Researcher: The target is Tautomerase cis-CaaD-like domain-containing protein.

Target sequence: MPLWHIYHPANTYSEQDKQDFARDITELYTSFGLPAFYVVVLFVEVGESDFYVGGKPSGDTVRIVVEHLARHLDDPEMRRRSTDRLDSIMVPYTRDRGLHWEFHTYESPRDLWKIAGQFPPPAGSEAEKAWARENKPIPY

Starting nanobody, numbered sequentially: QVQLVESGGGLVQPGRSLRLSCAASGYDFKYFTMAWYRQAPGKQRELVASIFLSRTTRYADSVKGRFTISRDNGKNTVYLQMNSLKPEDTAVYYCNVPSDSYWGQGTQVTVSS

This is the structural model for those sequences.
């Protein structure tokens, strides 16, 4: 399950920007067959006096943390390619707007993850495909 | 190795159309955002349009309603349909994977009477 925390300064993203950005993120994961509702995106506005980079206030930095539950990549080449895909989603909302950005990804085990009282079904299982079609958790 | 080859540019009169193509190779094309950028003489390169997985598209305000980005994942190709061209659309057009620093030669589009 992808969880994205997008920490940004005041007046960085309009409502439309947030809708577009969250949709672009969601589309990446649904292209891999994940249910859309697995994708959670939180926009977290950080006040000017609360956002520091290099010991100084920053009004033009976006810091993104991406959490991938039930996913693990061992191969450094595969990790770099995955990271590049995430970056390609971010660039239109960061670099192309004159903003500095930095992100990182971390992973957590599947058996530490529950949705509405259930452990999600195995990746690629028929149950997961049914969750994707219904776009909600269902008993399996 | 990533390769991006742009084509379809040319000289056209205002109000006419062009269709740009970008052939991609050397990576898993269908899982990446693809974008068109342009650079006019003496100006910074700017985003024109981007496309995710053939469904989500974004456009610069200056081209909304006139340009359409699309992709054919079976051919590893991204397209830019440019309608109602204006002199201010004159630029070298580049396709790019936004996270990749690779930029091909581009294709020149000139809109002039």
């Amino acid at each position: 399950m992808p969880l994205w925390h997008i920490y940004h300064p005041a007046n960085t993203y309009s409502e439309q920007d947030k809708q577009d950005f969250a949709r672009d993120i969601t589309e990446l994961y649904t292209s891999f067959g994940l249910p859309a509702f697995y994708v959670v995106v939180l926009f977290v506005e950080v006040g000017e006096s609360d956002f520091y980079v290099g010991g100084k206030p920053s009004g033009d930095t976006v810091r993104i943390v991406v959490e991938h539950l039930a996913r693990h990549l061992d191969d450094p080449e595969m990790r770099r390619r995955s990271t590049d895909r995430l970056d390609s989603i971010m660039v239109p909302y960061t670099r192309d707007r004159g903003l500095h950005w930095e992100f990182h990804t971390y992973e957590s085990p599947r058996d530490l993850w529950k949705i509405a009282g259930q452990f999600p079904p195995p990746a690629g299982s028929e149950a997961e495909k049914a969750w994707a079609r219904e776009n909600k958790p269902i008993p399996y | 190795q990533v390769q991006l080859v742009e084509s379809g540019g040319g000289l056209v009169q205002p109000g006419r159309s062009l269709r740009l193509s970008c052939a991609a190779s050397g990576y898993d094309f269908k899982y990446f955002t693809m974008a068109w950028y342009r650079q006019a003489p003496g100006k910074q390169r700017e985003l024109v349009a981007s496309i995710f997985l053939s469904r989500t598209t974004r456009y610069a305000d200056s081209v909304k309603g006139r340009f359409t980005i699309s992709r054919d994942n079976g051919k590893n190709t991204v397209y830019l349909q440019m309608n109602s061209l204006k002199p201010e659309d004159t630029a070298v057009y580049y396709c790019n994977v936004p996270s990749d620093s690779y930029w091909g030669q581009g294709t020149q589009v000139t809109v002039s009477s």

Modeller: All structures and binding effects here come from computational prediction, not laboratory measurement.

Researcher: What does Y31L/T56I do to the nanobody?

Modeller: It is predicted to bind more weakly than the start, our reference. Leucine replaces an aromatic ring in CDR1, and isoleucine removes a hydroxyl in CDR2. Neither design docks reliably, so contacts cannot explain the loss.

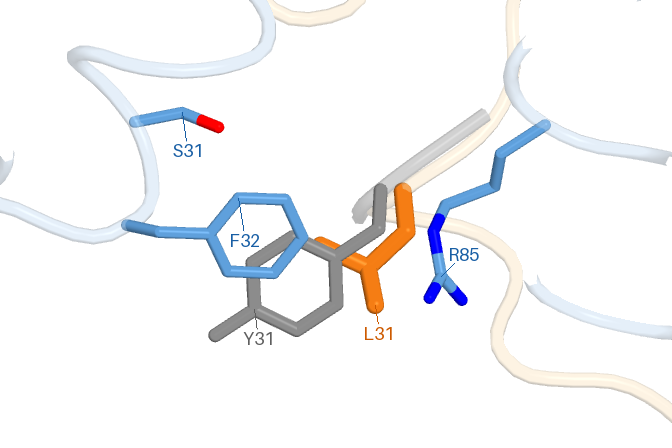
Y31L near target Ser31, Phe32 and Arg85, with the old side chain gray, the new one orange and target residues blue. Dashes in these pictures mark polar contacts in a single prediction; the discussion ignores those that don't recur across predictions.

Researcher: How about Y31G/L53I?

Modeller: This pair is predicted to be neutral, and the reference stays. Removing the side chain at 31 and moving a branch point at 53, in CDR2, leaves the placement uncertain.

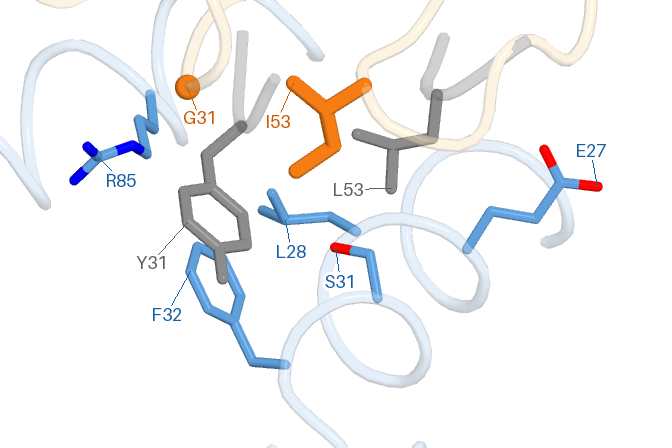
Y31G/L53I with target Glu27, Leu28, Ser31, Phe32 and Arg85.

Researcher: And R55K/T56D, both in CDR2?

Modeller: Predicted binding is weaker. Lysine preserves a positive charge and aspartate adds a negative one, but there is no dependable pose to show their partners.

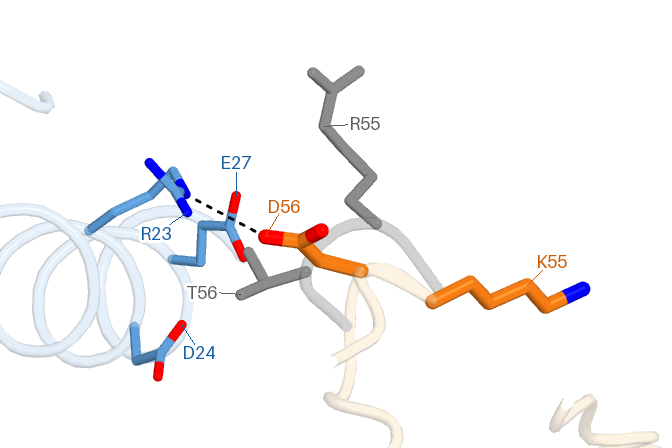
R55K/T56D beside target Arg23, Asp24 and Glu27.

Researcher: What about T56I/R58K in the same loop?

Modeller: It underperforms in silico. Both swaps reduce hydrogen-bonding capacity, though with the docking unresolved I cannot point to a lost bond.

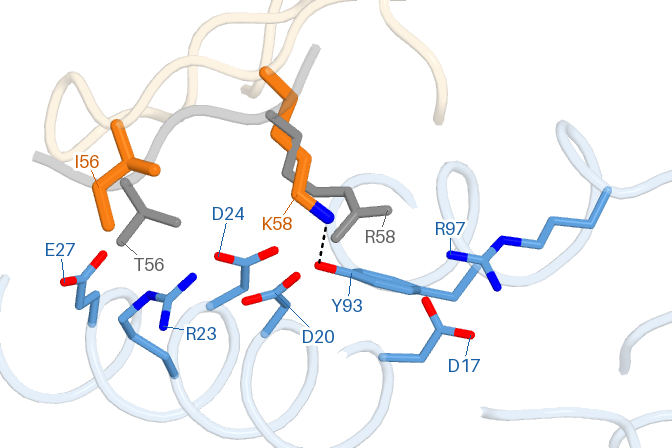
T56I/R58K with target Asp20, Arg23, Asp24, Tyr93 and Arg97.

Researcher: What happens with Y31R/F32L?

Modeller: The variant is predicted to be deleterious. CDR1 exchanges neighbouring aromatic rings for a positive charge and an aliphatic side chain, and no clear interface emerges.

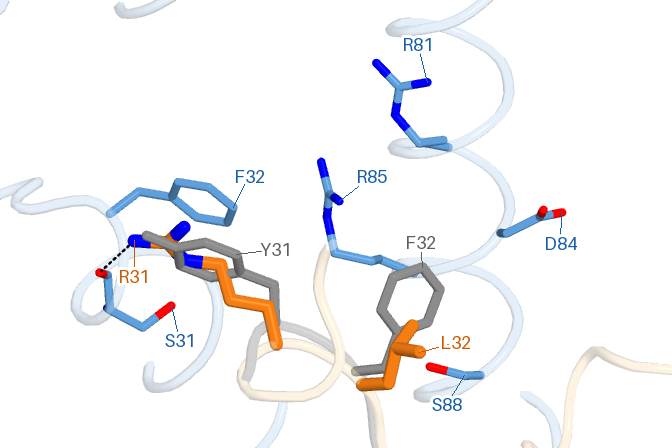
Y31R/F32L near target Phe32, Asp84, Arg85 and Ser88.

Researcher: And Y31E/S99P?

Modeller: It is predicted to bind more weakly. Glutamate makes CDR1 more acidic and proline constrains CDR3, but the uncertain placement leaves the cause open.

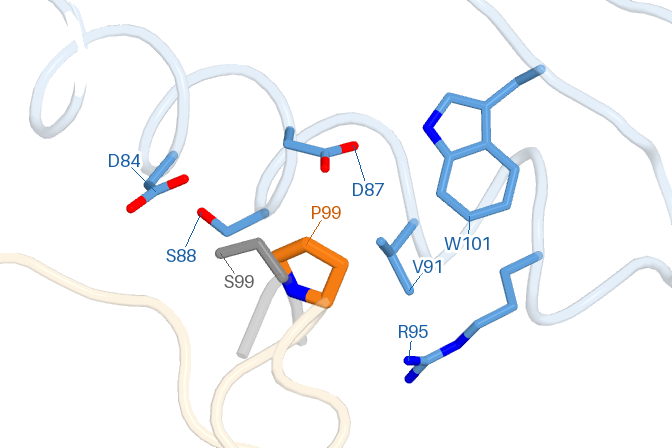
S99P near target Asp87, Ser88, Val91 and Arg95.

Researcher: How does F52L/P98R fare?

Modeller: Predicted binding is weaker, so the start remains the reference. A smaller hydrophobe in CDR2 and a long, charged side chain in CDR3 still give no settled pose.

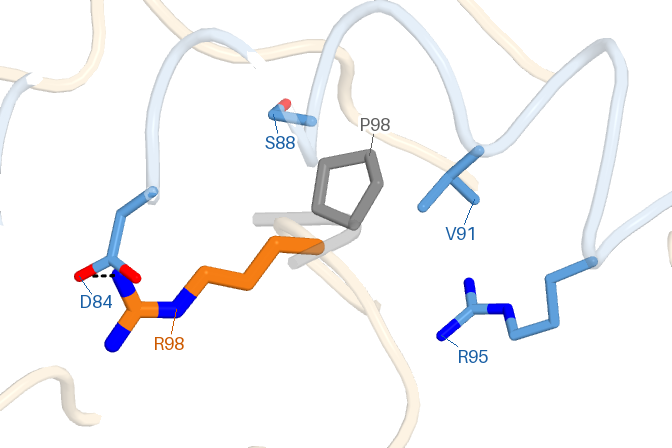
P98R with target Asp84, Ser88, Val91 and Arg95.

Researcher: What about F52T/P98G at those positions?

Modeller: It is predicted to bind far more tightly and becomes the reference. A defined pose appears on a helical surface of the target. Binder Thr52 rests against target Asp24 and hydrogen-bonds to it, which a phenylalanine side chain cannot do. Binder Gly98 only grazes target Ser88, Val91 and Arg95, so any benefit there may come from extra room or flexibility. The swaps arrive together, so neither can claim the gain alone.

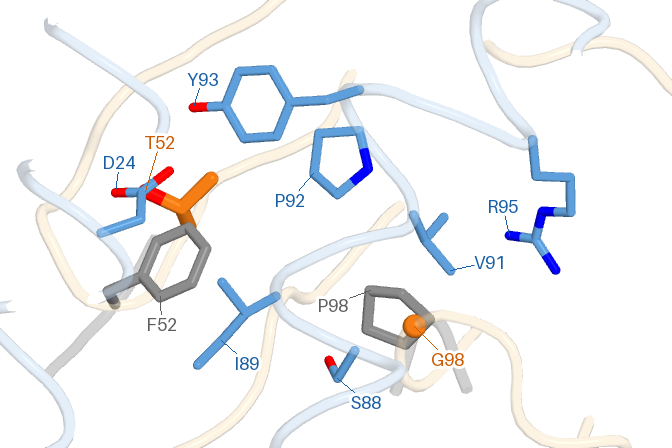
F52T/P98G with target Asp24, Ser88, Val91, Pro92 and Arg95.

Researcher: From there, what does L53N/S54D do?

Modeller: Predicted binding is much weaker, and the defined pose disappears. In the reference, binder Leu53 lies against target Asp24, Glu27, Leu28 and Ile89, while binder Ser54 touches target Arg23 and hydrogen-bonds to Asp24. Asparagine probably suits the hydrophobic neighbours poorly, and aspartate may repel Asp24.

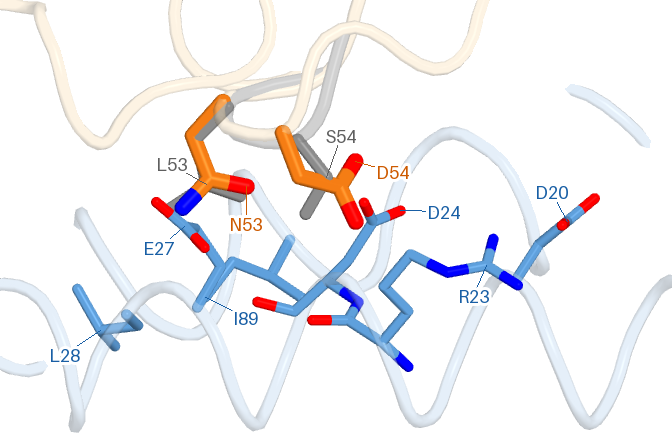
L53N/S54D laid onto the reference pose, with target Arg23, Asp24, Glu27, Leu28 and Ile89.

Researcher: And L53Y/S99Q?

Modeller: It underperforms badly in silico and no longer docks reliably. Tyrosine may be too large for leucine's place against target Leu28 and Ile89. Binder Ser99 only brushes target Arg95, so the contacts say little about glutamine there.

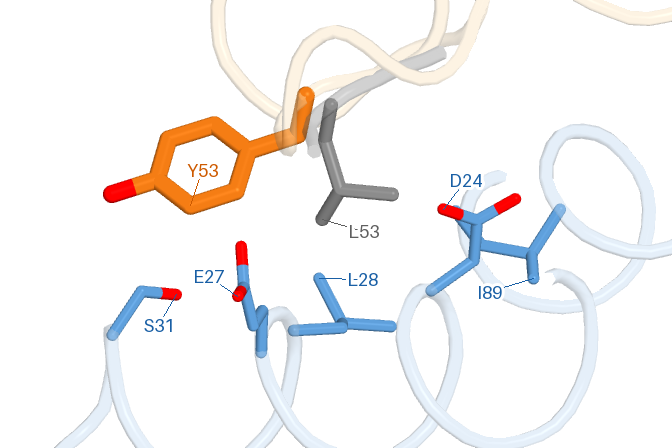
L53Y with target Asp24, Glu27, Leu28 and Ile89.

Researcher: What comes of T33N/R55G?

Modeller: It is predicted to be strongly deleterious, although it still docks. Binder Thr33, in CDR1, hydrogen-bonds to target Ser88 through its backbone, bonds to that residue's backbone in turn, and sits against target Pro92. Asn33 keeps only packing against Ser88. Neither arginine nor glycine at 55 makes a lasting contact.

Elsewhere, binder Tyr31 loses target Leu28, binder Phe32 loses target Ser88, and binder Thr52 loses its bond to target Asp24. New contacts, from binder Gly26, Tyr37 and Ser54 to target Arg81, Asp96 and Glu27 respectively, apparently cannot compensate.

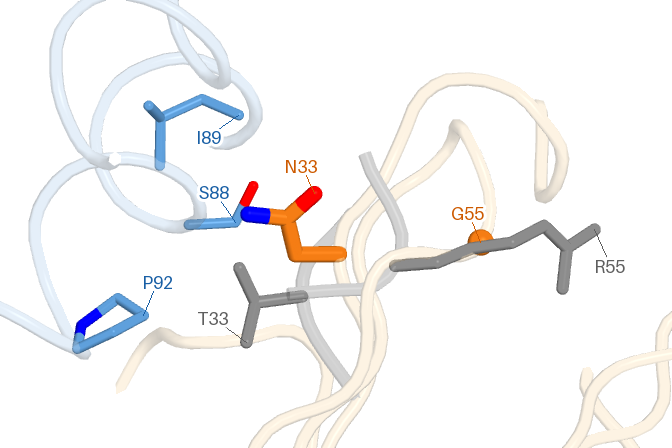
T33N/R55G with target Ser88, Ile89 and Pro92.

Researcher: How about T52I/S99D?

Modeller: It is predicted to bind far more weakly, with no stable placement. Isoleucine branches like threonine but lacks a hydroxyl to bond with target Asp24, a plausible cost. Aspartate at 99 might complement target Arg95, yet nothing shows that pairing.

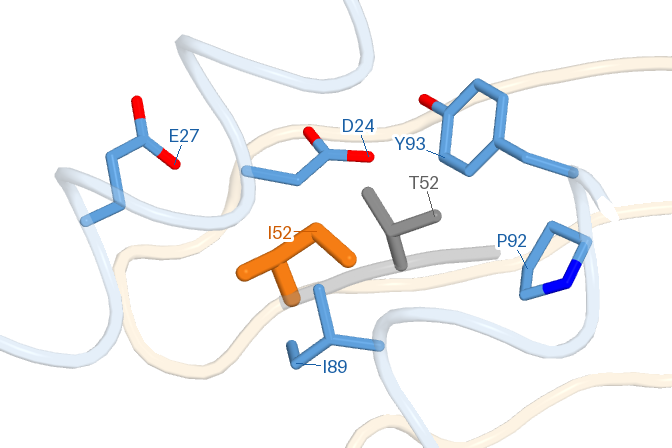
T52I near target Asp24, Ile89, Pro92 and Tyr93.

Researcher: And Y31F/T56E?

Modeller: Predicted binding is much weaker, and the pose becomes uncertain. Binder Tyr31 lies against target Leu28, Ser31, Phe32 and Arg85, and phenylalanine removes only its hydroxyl. Binder Thr56 touches target Asp20, so glutamate could introduce repulsion, though the pair does not isolate that effect.

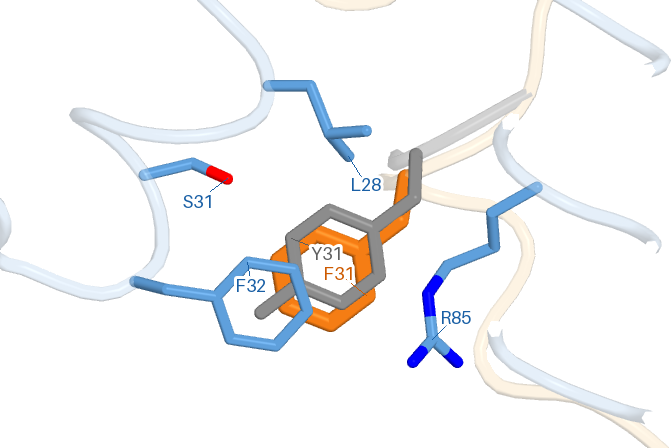
Y31F with target Leu28, Ser31, Phe32 and Arg85.

Researcher: What does F32V/T52E give?

Modeller: It underperforms by a wide margin in silico, without a trustworthy pose. The binder's Phe32 spreads across target Asp84, Arg85 and Ser88, a surface valine would struggle to cover. Glutamate at 52 would also replace a hydrogen-bond donor with a negative charge beside target Asp24. Either could be responsible.

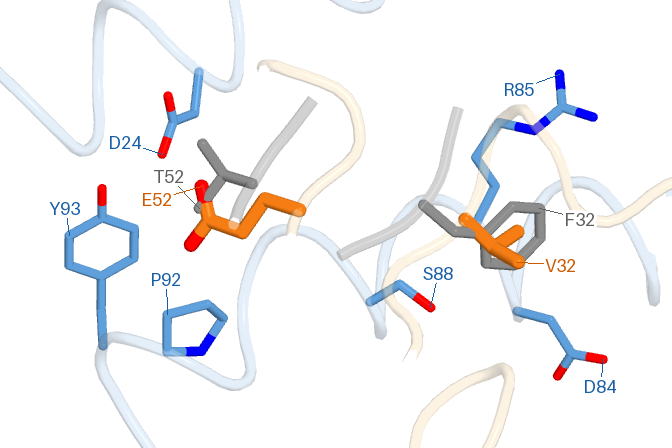
F32V/T52E with target Asp24, Asp84, Arg85, Ser88 and Pro92.

Researcher: What about Y31L/T33S?

Modeller: This pair is predicted to be beneficial and becomes the reference. Binder Leu31 keeps tyrosine's contacts with target Leu28, Phe32 and Arg85, while giving up target Ser31. Binder Ser33 retains a hydroxyl, the bonds to target Ser88 and the packing against Pro92, which asparagine did not preserve. Binder Arg58 loses a hydrogen bond to the backbone of target Pro92. The smaller side chains may fit more comfortably, but the contacts alone do not explain the gain.

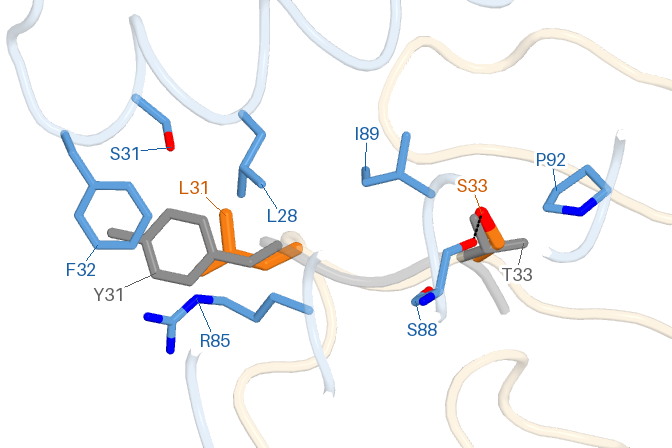
Y31L/T33S with target Leu28, Phe32, Arg85, Ser88 and Pro92.

Researcher: And L53I/T56I on that background?

Modeller: It is predicted to bind more tightly and is carried forward. Binder Ile53 stays against target Glu27, Leu28 and Ile89 but leaves Asp24. Binder Ile56 still touches target Asp20, while giving up the hydrogen bond that threonine makes to target Arg23 in the previous reference. Better shape matching is possible, though no added contact at these positions accounts for the improvement. Both swaps appear earlier in neutral or losing pairs, so their value seems to depend on the surrounding sequence.

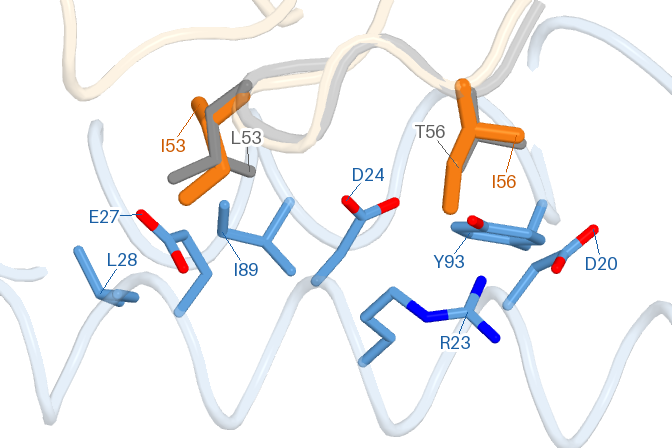
L53I/T56I with target Asp20, Arg23, Glu27, Leu28 and Ile89.

Researcher: Which design is best overall?

Modeller: That one, carrying Y31L/T33S/F52T/L53I/T56I/P98G. It has a well-defined modelled interface, and its predicted binding is far stronger than the start's.

Final sequence: QVQLVESGGGLVQPGRSLRLSCAASGYDFKLFSMAWYRQAPGKQRELVASITISRITRYADSVKGRFTISRDNGKNTVYLQMNSLKPEDTAVYYCNVGSDSYWGQGTQVTVSS

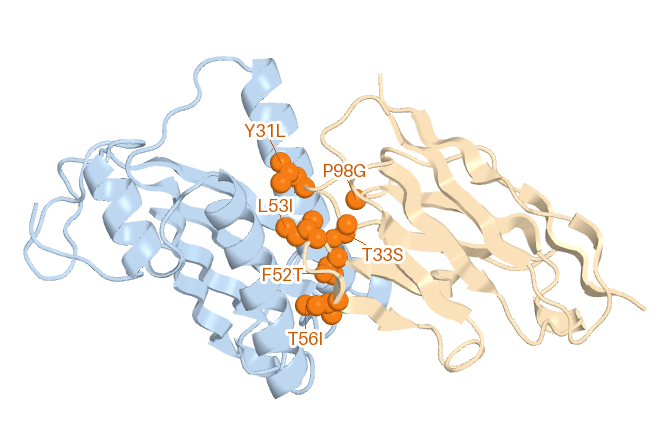
The whole final complex, with the target pale blue, the binder pale orange and side chains that differ from the start as orange spheres.

Researcher: What does this target want from a binder?

Modeller: The predictions favor modestly sized hydrophobes beside small hydrogen-bonding side chains. Binder Leu31 and Ile53 cover the patch around target Leu28, Phe32 and Ile89, while the binder's Phe32 ring lies across target Asp84, Arg85 and Ser88. Small hydroxyl-bearing residues suit position 33, facing target Ser88, and positions 52 and 54, facing target Asp24. The favored design also has isoleucine at 56 and glycine at 98.

Unchanged binder residues complete the modelled interface. Target Arg95 forms a salt bridge with Asp100 and hydrogen bonds with Tyr37, Asn96 and the backbone of Ser99. Tyr37, Leu47 and Arg58 meet target Asp96, although Arg58 also sits near the like charge of target Arg97. Tyr102 bonds to target Asp84.

The predictions disfavor variants with acidic residues at binder positions 52, 54 or 56, near target Asp20 and Asp24. They also disfavor those that lose the hydroxyl at 33 or 52, shrink the ring at 32, or put asparagine or tyrosine at 53. Because every swap comes paired with another, these preferences remain inferences.